Researcher: The target is a ubiquitin-like domain-containing protein from Devosiaceae: MSMQVFEVSIAIPGQAAETLTVQDERSLDKLSTALVDNGFITTEEVRVVWTGIEYQGRTNEYSAVEPVGEIALYAGNVLFVRRLELET

The starting nanobody, numbered sequentially along its chain, is: QVQLVESGGGLVQAGGSLRLSCAASGSSISDGATGWYRQAPGKQRELVAAILNPRNLLYADSVKGRFTISRDNAKNTVYLQMNSLKPGDTAVYYCNLHVPRDGRPHDYWGQGTQVTVSS

The predicted pose of the binder on its target:
């Protein structure tokens, strides 16, 4: 199973809503169901880095996923989860 | 510490084939782009082939149709199959891993393996 990448919007008391990125082997359906059923999920926070390789004066761009660390997300603080398409 | 070790170079007759291997340690080859560059004496290092992501491959025009890049994630190894070799392919071939580190791209290089194509 390949890892899926998601954008997660969260509400933090006393702060504006923030967005973070996670990767997980579950589909959006399974991830969302787990969040609701358990009240939380444990997953892996990542950073998406856009970069590229030079060839003949052109930058051939791609996205890379850099792990940040394990994170728990609580249903009461999650506004939405959106699957990202990171293939170029 | 990231280490890349190339192997499979050598002397081959024009028209022949070689398969280069690059074994990576200290980082996963799937964390970024990986590929092969080459440098002939007196010339600048040039891209040969790269895997930018699982389904996005880039080949130099001079090697298209003759060289094939691939990887084996289980062995953490990237390969370059070189067919129909020409004397102009003579160079030191370097493995590269281009990965994010602290949100910035970073390059790691192997020591190089010599490929010599005789006429």
């Amino acid at each position: 199973m390949s890892m899926q990448v998601f954008e997660v919007s969260i509400a933090i008391p006393g702060q504006a809503a923030e967005t973070l990125t996670v990767q997980d082997e579950r589909s959006l359906d399974k991830l969302s169901t787990a969040l609701v059923d358990n009240g939380f999920i444990t997953t892996e926070e990542v950073r998406v880095v856009w970069t590229g390789i030079e060839y003949q004066g052109r930058t051939n761009e791609y996205s890379a996923v850099e792990p940040v660390g394990e994170i728990a997300l609580y249903a009461g603080n999650v506004l939405f989860v959106r699957r990202l398409e990171l293939e170029t | 510490q990231v280490q890349l070790v190339e192997s499979g170079g050598g002397l081959v007759q024009a028209g022949g084939s070689l398969r280069l291997s690059c074994a990576a340690s200290g980082s996963s080859i799937s964390d970024g782009a990986t590929g092969w560059y080459r440098q002939a004496p007196g010339k600048q290092r040039e891209l040969v082939a790269a895997i930018l992501n699982p389904r996005n491959l880039l080949y130099a025009d001079s090697v298209k149709g003759r060289f094939t890049i691939s990887r084996d994630n289980a062995k953490n190894t990237v390969y370059l199959q070189m067919n129909s070799l020409k004397p102009g392919d003579t160079a030191v071939y370097y493995c590269n891993l281009h990965v994010p580190r602290d949100g910035r791209p970073h390059d790691y290089w192997g020591q190089g393996t010599q490929v010599t194509v005789s006429s």

Modeller: All structures and binding outcomes here are computer predictions, not measurements.

Researcher: The first candidate changes leucine 58 to tryptophan in the binder's CDR2, where leucine rests against target Tyr55 and Asn60. What happens?

Modeller: Predicted affinity falls. The candidate has no reliable docked position, so its contacts are unknown. The large indole ring may not fit the space leucine fills.

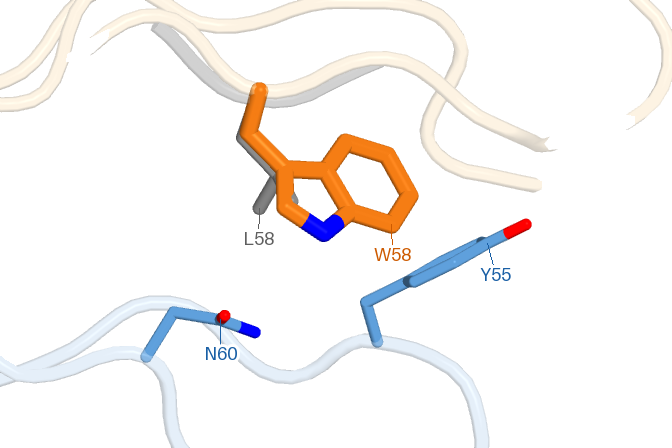
Leucine 58 to tryptophan, overlaid on the parent's pose near target Tyr55 and Asn60, with the old side chain gray, the new one orange and target residues blue. Here and below, any dashes link polar atoms that lie close in one sampled model; the description keeps to bonds found in a majority of the models.

Researcher: What about alanine 33 to phenylalanine in CDR1? Alanine contacts target Ile53 and Tyr62, and its backbone hydrogen-bonds to that tyrosine.

Modeller: It underperforms in silico, and its placement is uncertain. With the backbone so close to the target, there is probably little room for a ring.

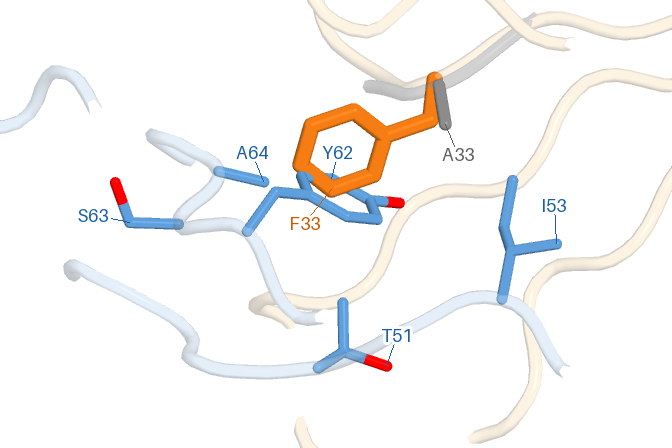
Alanine 33 to phenylalanine, overlaid on the parent's pose near target Thr51, Ile53 and Tyr62.

Researcher: In CDR2, the binder's Asn56 only grazes target Glu61. How does asparagine 56 to proline fare?

Modeller: That is a predicted loss, with no dependable model of the complex. Proline restricts the backbone and removes its amide hydrogen, which could distort the loop.

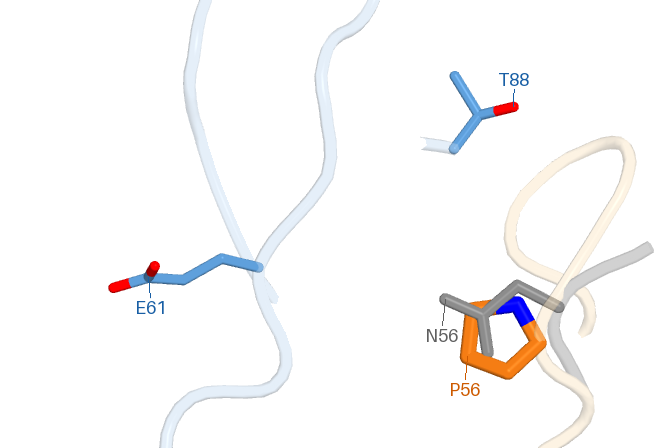
Asparagine 56 to proline, with target Glu61 and Thr88.

Researcher: And proline 100 to isoleucine in CDR3, where proline lies against target Val49, Ala64 and Glu66?

Modeller: Predicted affinity is lower, and the binder finds no convincing orientation. Isoleucine suits a partly nonpolar patch chemically, so its size or shape may be the difficulty.

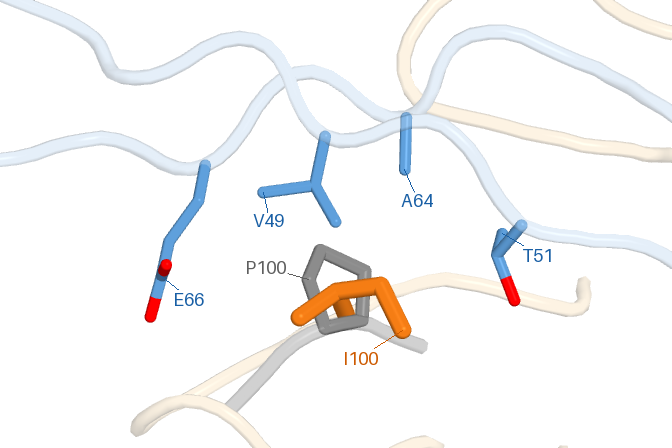
Proline 100 to isoleucine, with target Val49, Thr51, Ala64 and Glu66.

Researcher: The binder's Leu52, in CDR2, nestles among target Ile53, Asn60 and Tyr62. What does leucine 52 to glutamine do?

Modeller: It is predicted to weaken binding, and the docking is unreliable. A polar amide is probably a poor substitute for leucine against the target's isoleucine and aromatic ring.

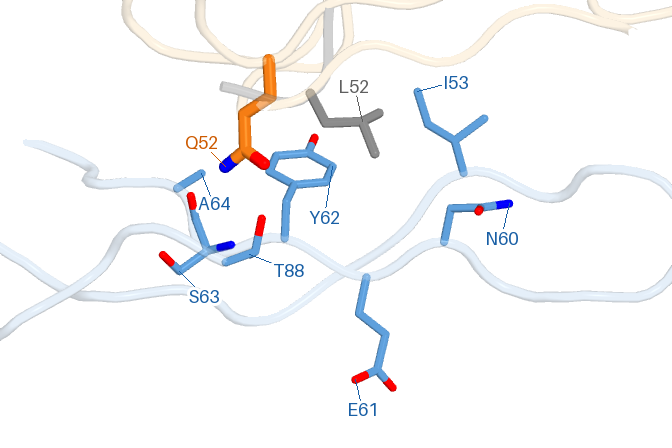
Leucine 52 to glutamine, overlaid on the parent's pose near target Ile53, Asn60 and Tyr62.

Researcher: Next is aspartate 31 to asparagine in CDR1. The aspartate makes only faint contact with target Ala64 and Val65.

Modeller: Predicted affinity rises, and this candidate becomes the parent sequence. The binder's Asn31 forms a backbone-to-backbone hydrogen bond with target Val65, which the binder's Pro100 now also touches. Aspartate has the same backbone, so the effect is presumably indirect: shedding a negative charge may let the loop settle closer to this acidic target.

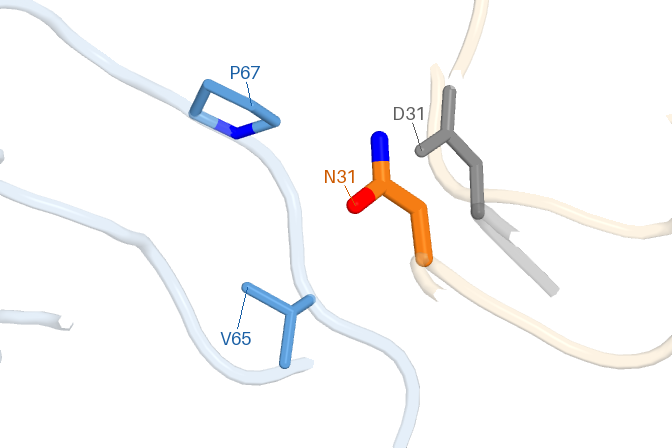
Aspartate 31 to asparagine, with target Val65 and Pro67.

Researcher: In CDR3, the binder's Arg101 just brushes target Glu66. What comes of arginine 101 to leucine?

Modeller: Predicted affinity is about level, so the parent sequence stays. Leucine makes the same marginal contact, suggesting that arginine's charge gains little from the nearby glutamate.

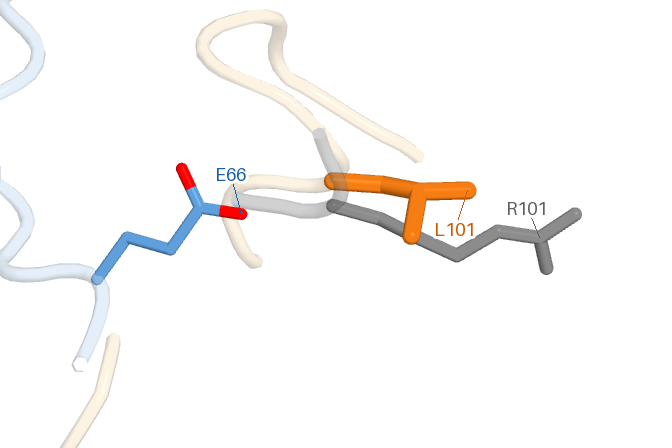
Arginine 101 to leucine, with target Glu66.

Researcher: What about proline 100 to valine? In the parent sequence, this CDR3 proline meets target Val49, Ala64, Val65 and Glu66.

Modeller: It outperforms in silico and is carried forward. Valine keeps target Val49, Ala64 and Glu66, and trades Val65 for Thr51. The binder's Asn31 now leans on target Val65 and its His98 gains a hydrogen bond to target Tyr62, while its Ala60 leaves target Tyr55. Isoleucine, only one carbon larger, gave a predicted loss in the starting design, so this site seems to want a compact nonpolar group.

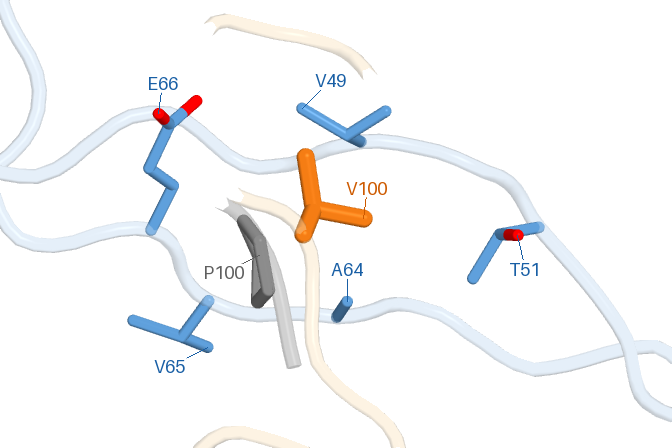
Proline 100 to valine, with target Val49, Thr51, Ala64, Val65 and Glu66.

Researcher: The binder's Gly32, in CDR1, has only slight contact with target Tyr62. How does glycine 32 to lysine compare?

Modeller: Predicted affinity falls sharply, and no trustworthy complex emerges. The glycine sits between the binder's Asn31 and Ala33, both bonded to the target through their backbones, and a side chain may disturb that stretch.

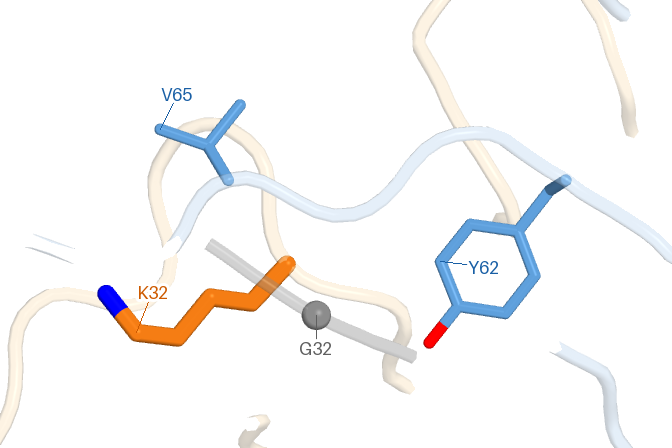
Glycine 32 to lysine, with target Tyr62 and Val65.

Researcher: And arginine 101 to valine, at the CDR3 position that skims target Glu66?

Modeller: There is no appreciable predicted change, and it is not kept. Valine also just skims the glutamate. The binder's Asn56 picks up target Thr88, while its framework Arg71 loses a hydrogen bond to that threonine's backbone. Position 101 appears to contribute little.

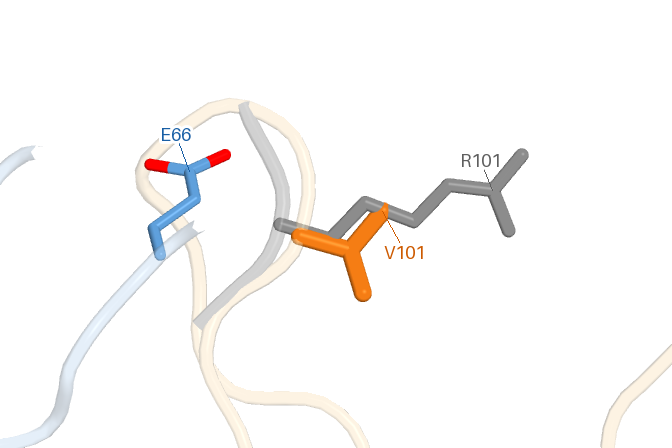
Arginine 101 to valine, with target Glu66.

Researcher: The binder's His98, in CDR3, sits against target Ile53 and Tyr62, hydrogen-bonding to the tyrosine through both backbone and side chain. What about histidine 98 to arginine?

Modeller: The result is a predicted loss. Arginine hydrogen-bonds to the backbone of target Gly52 but gives up the Ile53 and Tyr62 contacts. Among other shifts, the binder's Ala33 loses its bond to target Tyr62, and its Asn31 no longer leans on target Val65. The long side chain probably cannot reproduce the ring's close fit.

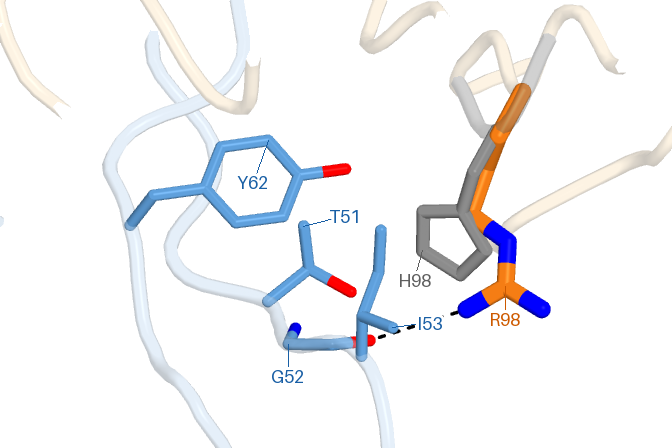
Histidine 98 to arginine, with target Thr51, Gly52, Ile53 and Tyr62.

Researcher: How does histidine 98 to lysine fare, replacing that same ring beside target Ile53 and Tyr62?

Modeller: It underperforms in silico too. Lysine touches both residues but makes no hydrogen bond to the tyrosine. The binder's Ala33 also loses its bond there, and its Val100 leaves target Thr51, though new contacts form in CDR2 and the framework. Both replacements suggest that histidine's value lies in combining packing with well-placed hydrogen bonds.

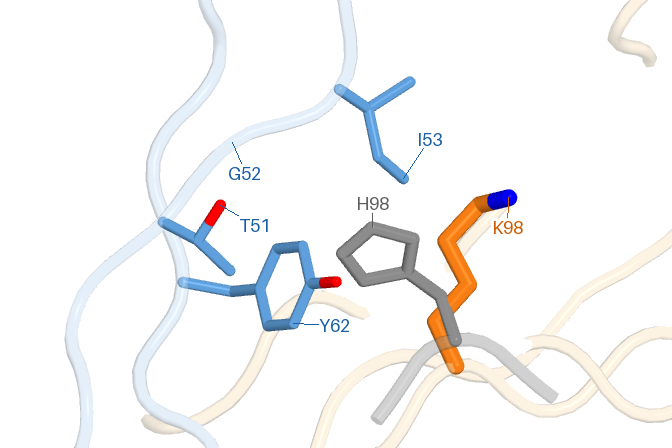
Histidine 98 to lysine, with target Thr51, Gly52, Ile53 and Tyr62.

Researcher: What follows from valine 100 to lysine? This CDR3 valine contacts target Val49, Thr51, Ala64 and Glu66.

Modeller: Predicted affinity is far lower, and the binder cannot be placed with confidence. Although the target's glutamate offers an opposite charge, a long charged side chain probably fits badly where proline and valine are accommodated.

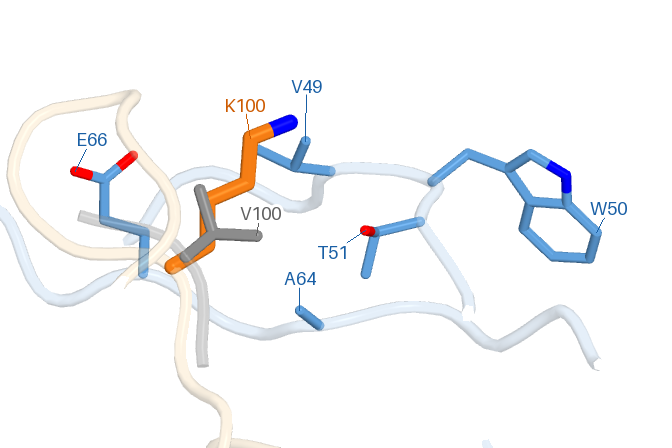
Valine 100 to lysine, overlaid on the parent's pose near target Val49, Trp50, Thr51, Ala64 and Glu66.

Researcher: Then asparagine 56 to glycine, at the CDR2 position lightly touching target Glu61?

Modeller: That is a large predicted loss. Glycine has no persistent contact with the target. The binder's Asn53 and Pro54 gain contacts with target Ser63 and Leu86 respectively, but its Ala33 and Arg71 lose their hydrogen bonds and its Val100 leaves target Thr51. Since proline also lowers predicted affinity here, asparagine may help hold the loop's shape.

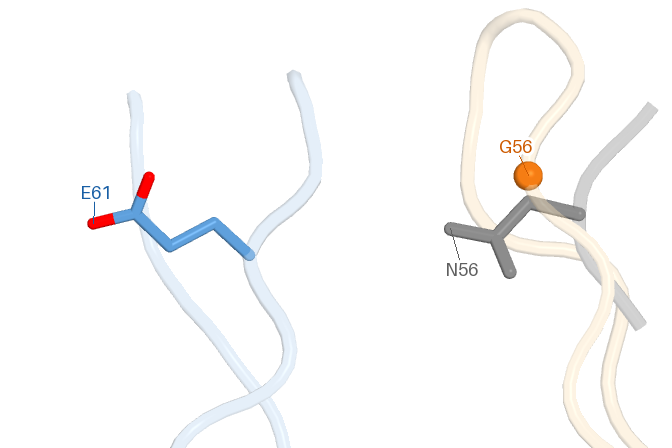
Asparagine 56 to glycine, with target Glu61.

Researcher: The binder's Asn53, in CDR2, rests on target Glu87. What does asparagine 53 to isoleucine give?

Modeller: Predicted affinity is essentially unchanged, and the parent sequence is retained. Isoleucine contacts target Tyr62 and Thr88 instead. The binder's Asn56 also reaches that threonine, while its Arg71 loses the bond to it. These exchanges may roughly cancel.

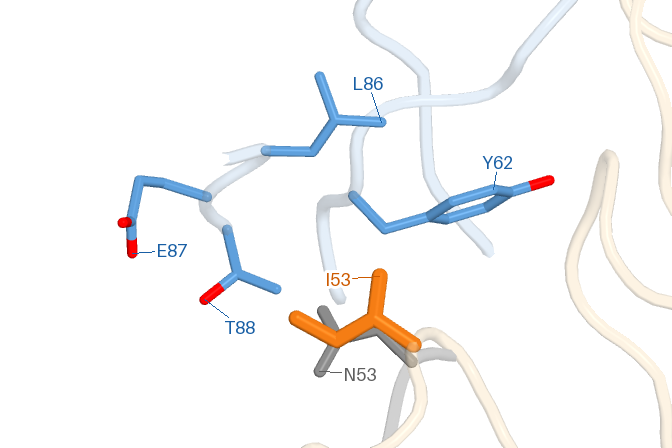
Asparagine 53 to isoleucine, with target Tyr62, Leu86, Glu87 and Thr88.

Researcher: And glycine 32 to serine, where the CDR1 glycine grazes target Tyr62?

Modeller: It is predicted to weaken binding greatly. Serine grazes the tyrosine too, and the binder's Asn56 takes over from its Arg71 at target Thr88. That shift also appears in neutral candidates, so the contacts do not explain the loss. With both serine and lysine costly, the loop may need a backbone conformation that glycine adopts most easily.

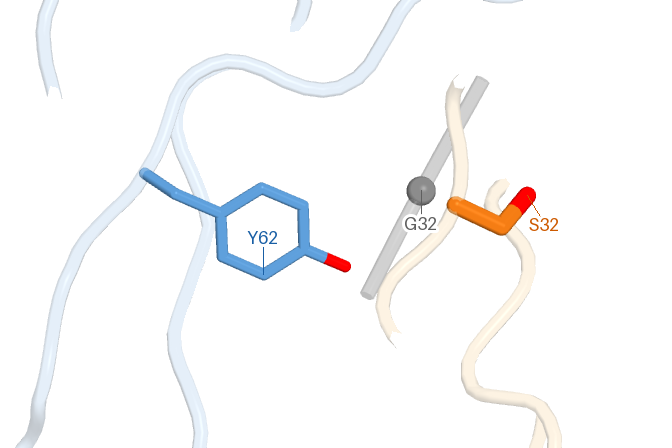
Glycine 32 to serine, with target Tyr62.

Researcher: The binder's Arg55, in CDR2, lies along target Glu87, forming a salt bridge and a backbone hydrogen bond. What about arginine 55 to leucine?

Modeller: Predicted affinity falls. Leucine keeps no lasting contact with the target. Unlike the binder's Arg101, this arginine has a direct charge partner, which probably explains why the same replacement matters here.

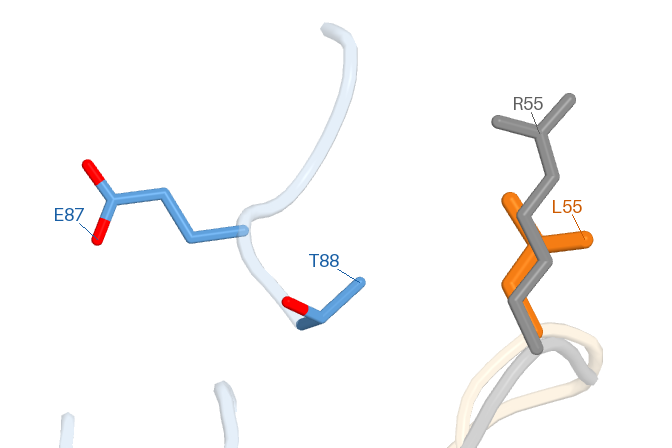
Arginine 55 to leucine, with target Glu87 and Thr88.

Researcher: How about proline 54 to valine in CDR2, where proline touches target Glu87 and Thr88?

Modeller: It brings a predicted gain and becomes the parent sequence. The binder's Val54 makes a backbone-to-backbone hydrogen bond with target Thr88, and its Asn53 now contacts that threonine as well. Valine has the backbone amide hydrogen that proline lacks and allows more movement, either of which could enable the bond.

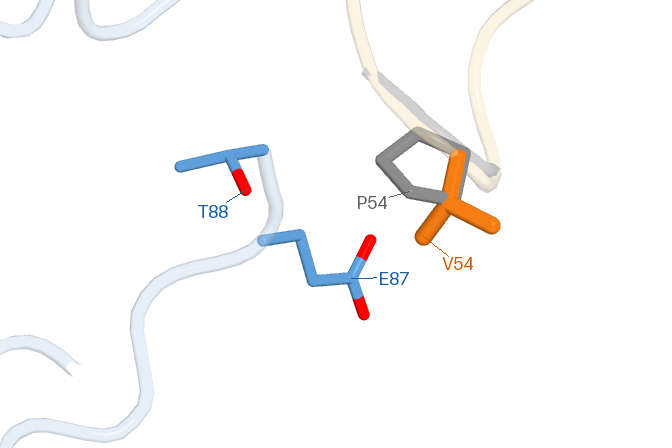
Proline 54 to valine, with target Glu87 and Thr88.

Researcher: Which design is best overall?

Modeller: The one combining aspartate 31 to asparagine, proline 100 to valine and proline 54 to valine. Its predicted affinity is far higher than the starting design's, and its interface is modelled with confidence.

Its sequence is: QVQLVESGGGLVQAGGSLRLSCAASGSSISNGATGWYRQAPGKQRELVAAILNVRNLLYADSVKGRFTISRDNAKNTVYLQMNSLKPGDTAVYYCNLHVVRDGRPHDYWGQGTQVTVSS

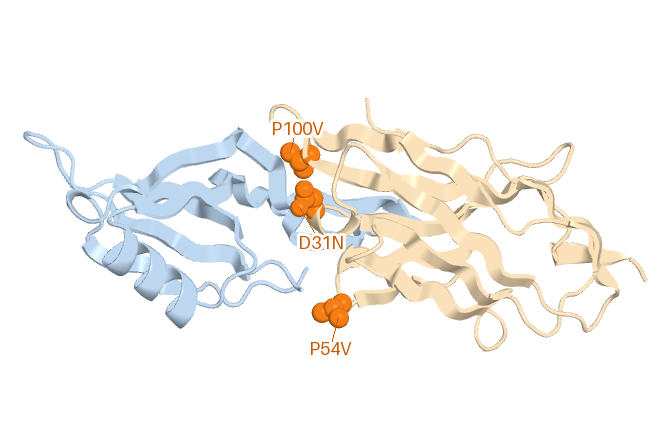
The final complex, with the target pale blue, the binder pale orange and the side chains that differ from the start as orange spheres.

Researcher: What does this target want from a binder?

Modeller: The predictions favor a close fit around target Ile53 and Tyr62, supplied by the binder's small Ala33, nonpolar Leu52 and hydrogen-bonding His98, with its Leu58 alongside. The target patch of Val49, Thr51 and Ala64 prefers a compact nonpolar residue at binder position 100, with valine the best of those tried.

Polar contacts flank this core. The binder's neutral Asn31 pairs with the backbone of target Val65 and, in the final model, also hydrogen-bonds to target Gln23. At the target's C-terminal end, the predictions favor the binder's Arg55 for a salt bridge to target Glu87, and its Val54 for a backbone bond to target Thr88. They also favor keeping the binder's Gly32 and Asn56, probably for loop shape, while its positions 53 and 101 tolerate the nonpolar replacements tried.

They disfavor large aromatic rings at binder positions 33 and 58, a polar amide at 52, anything longer than valine at 100, and long positive side chains at 32 or 98, however acidic the target is overall.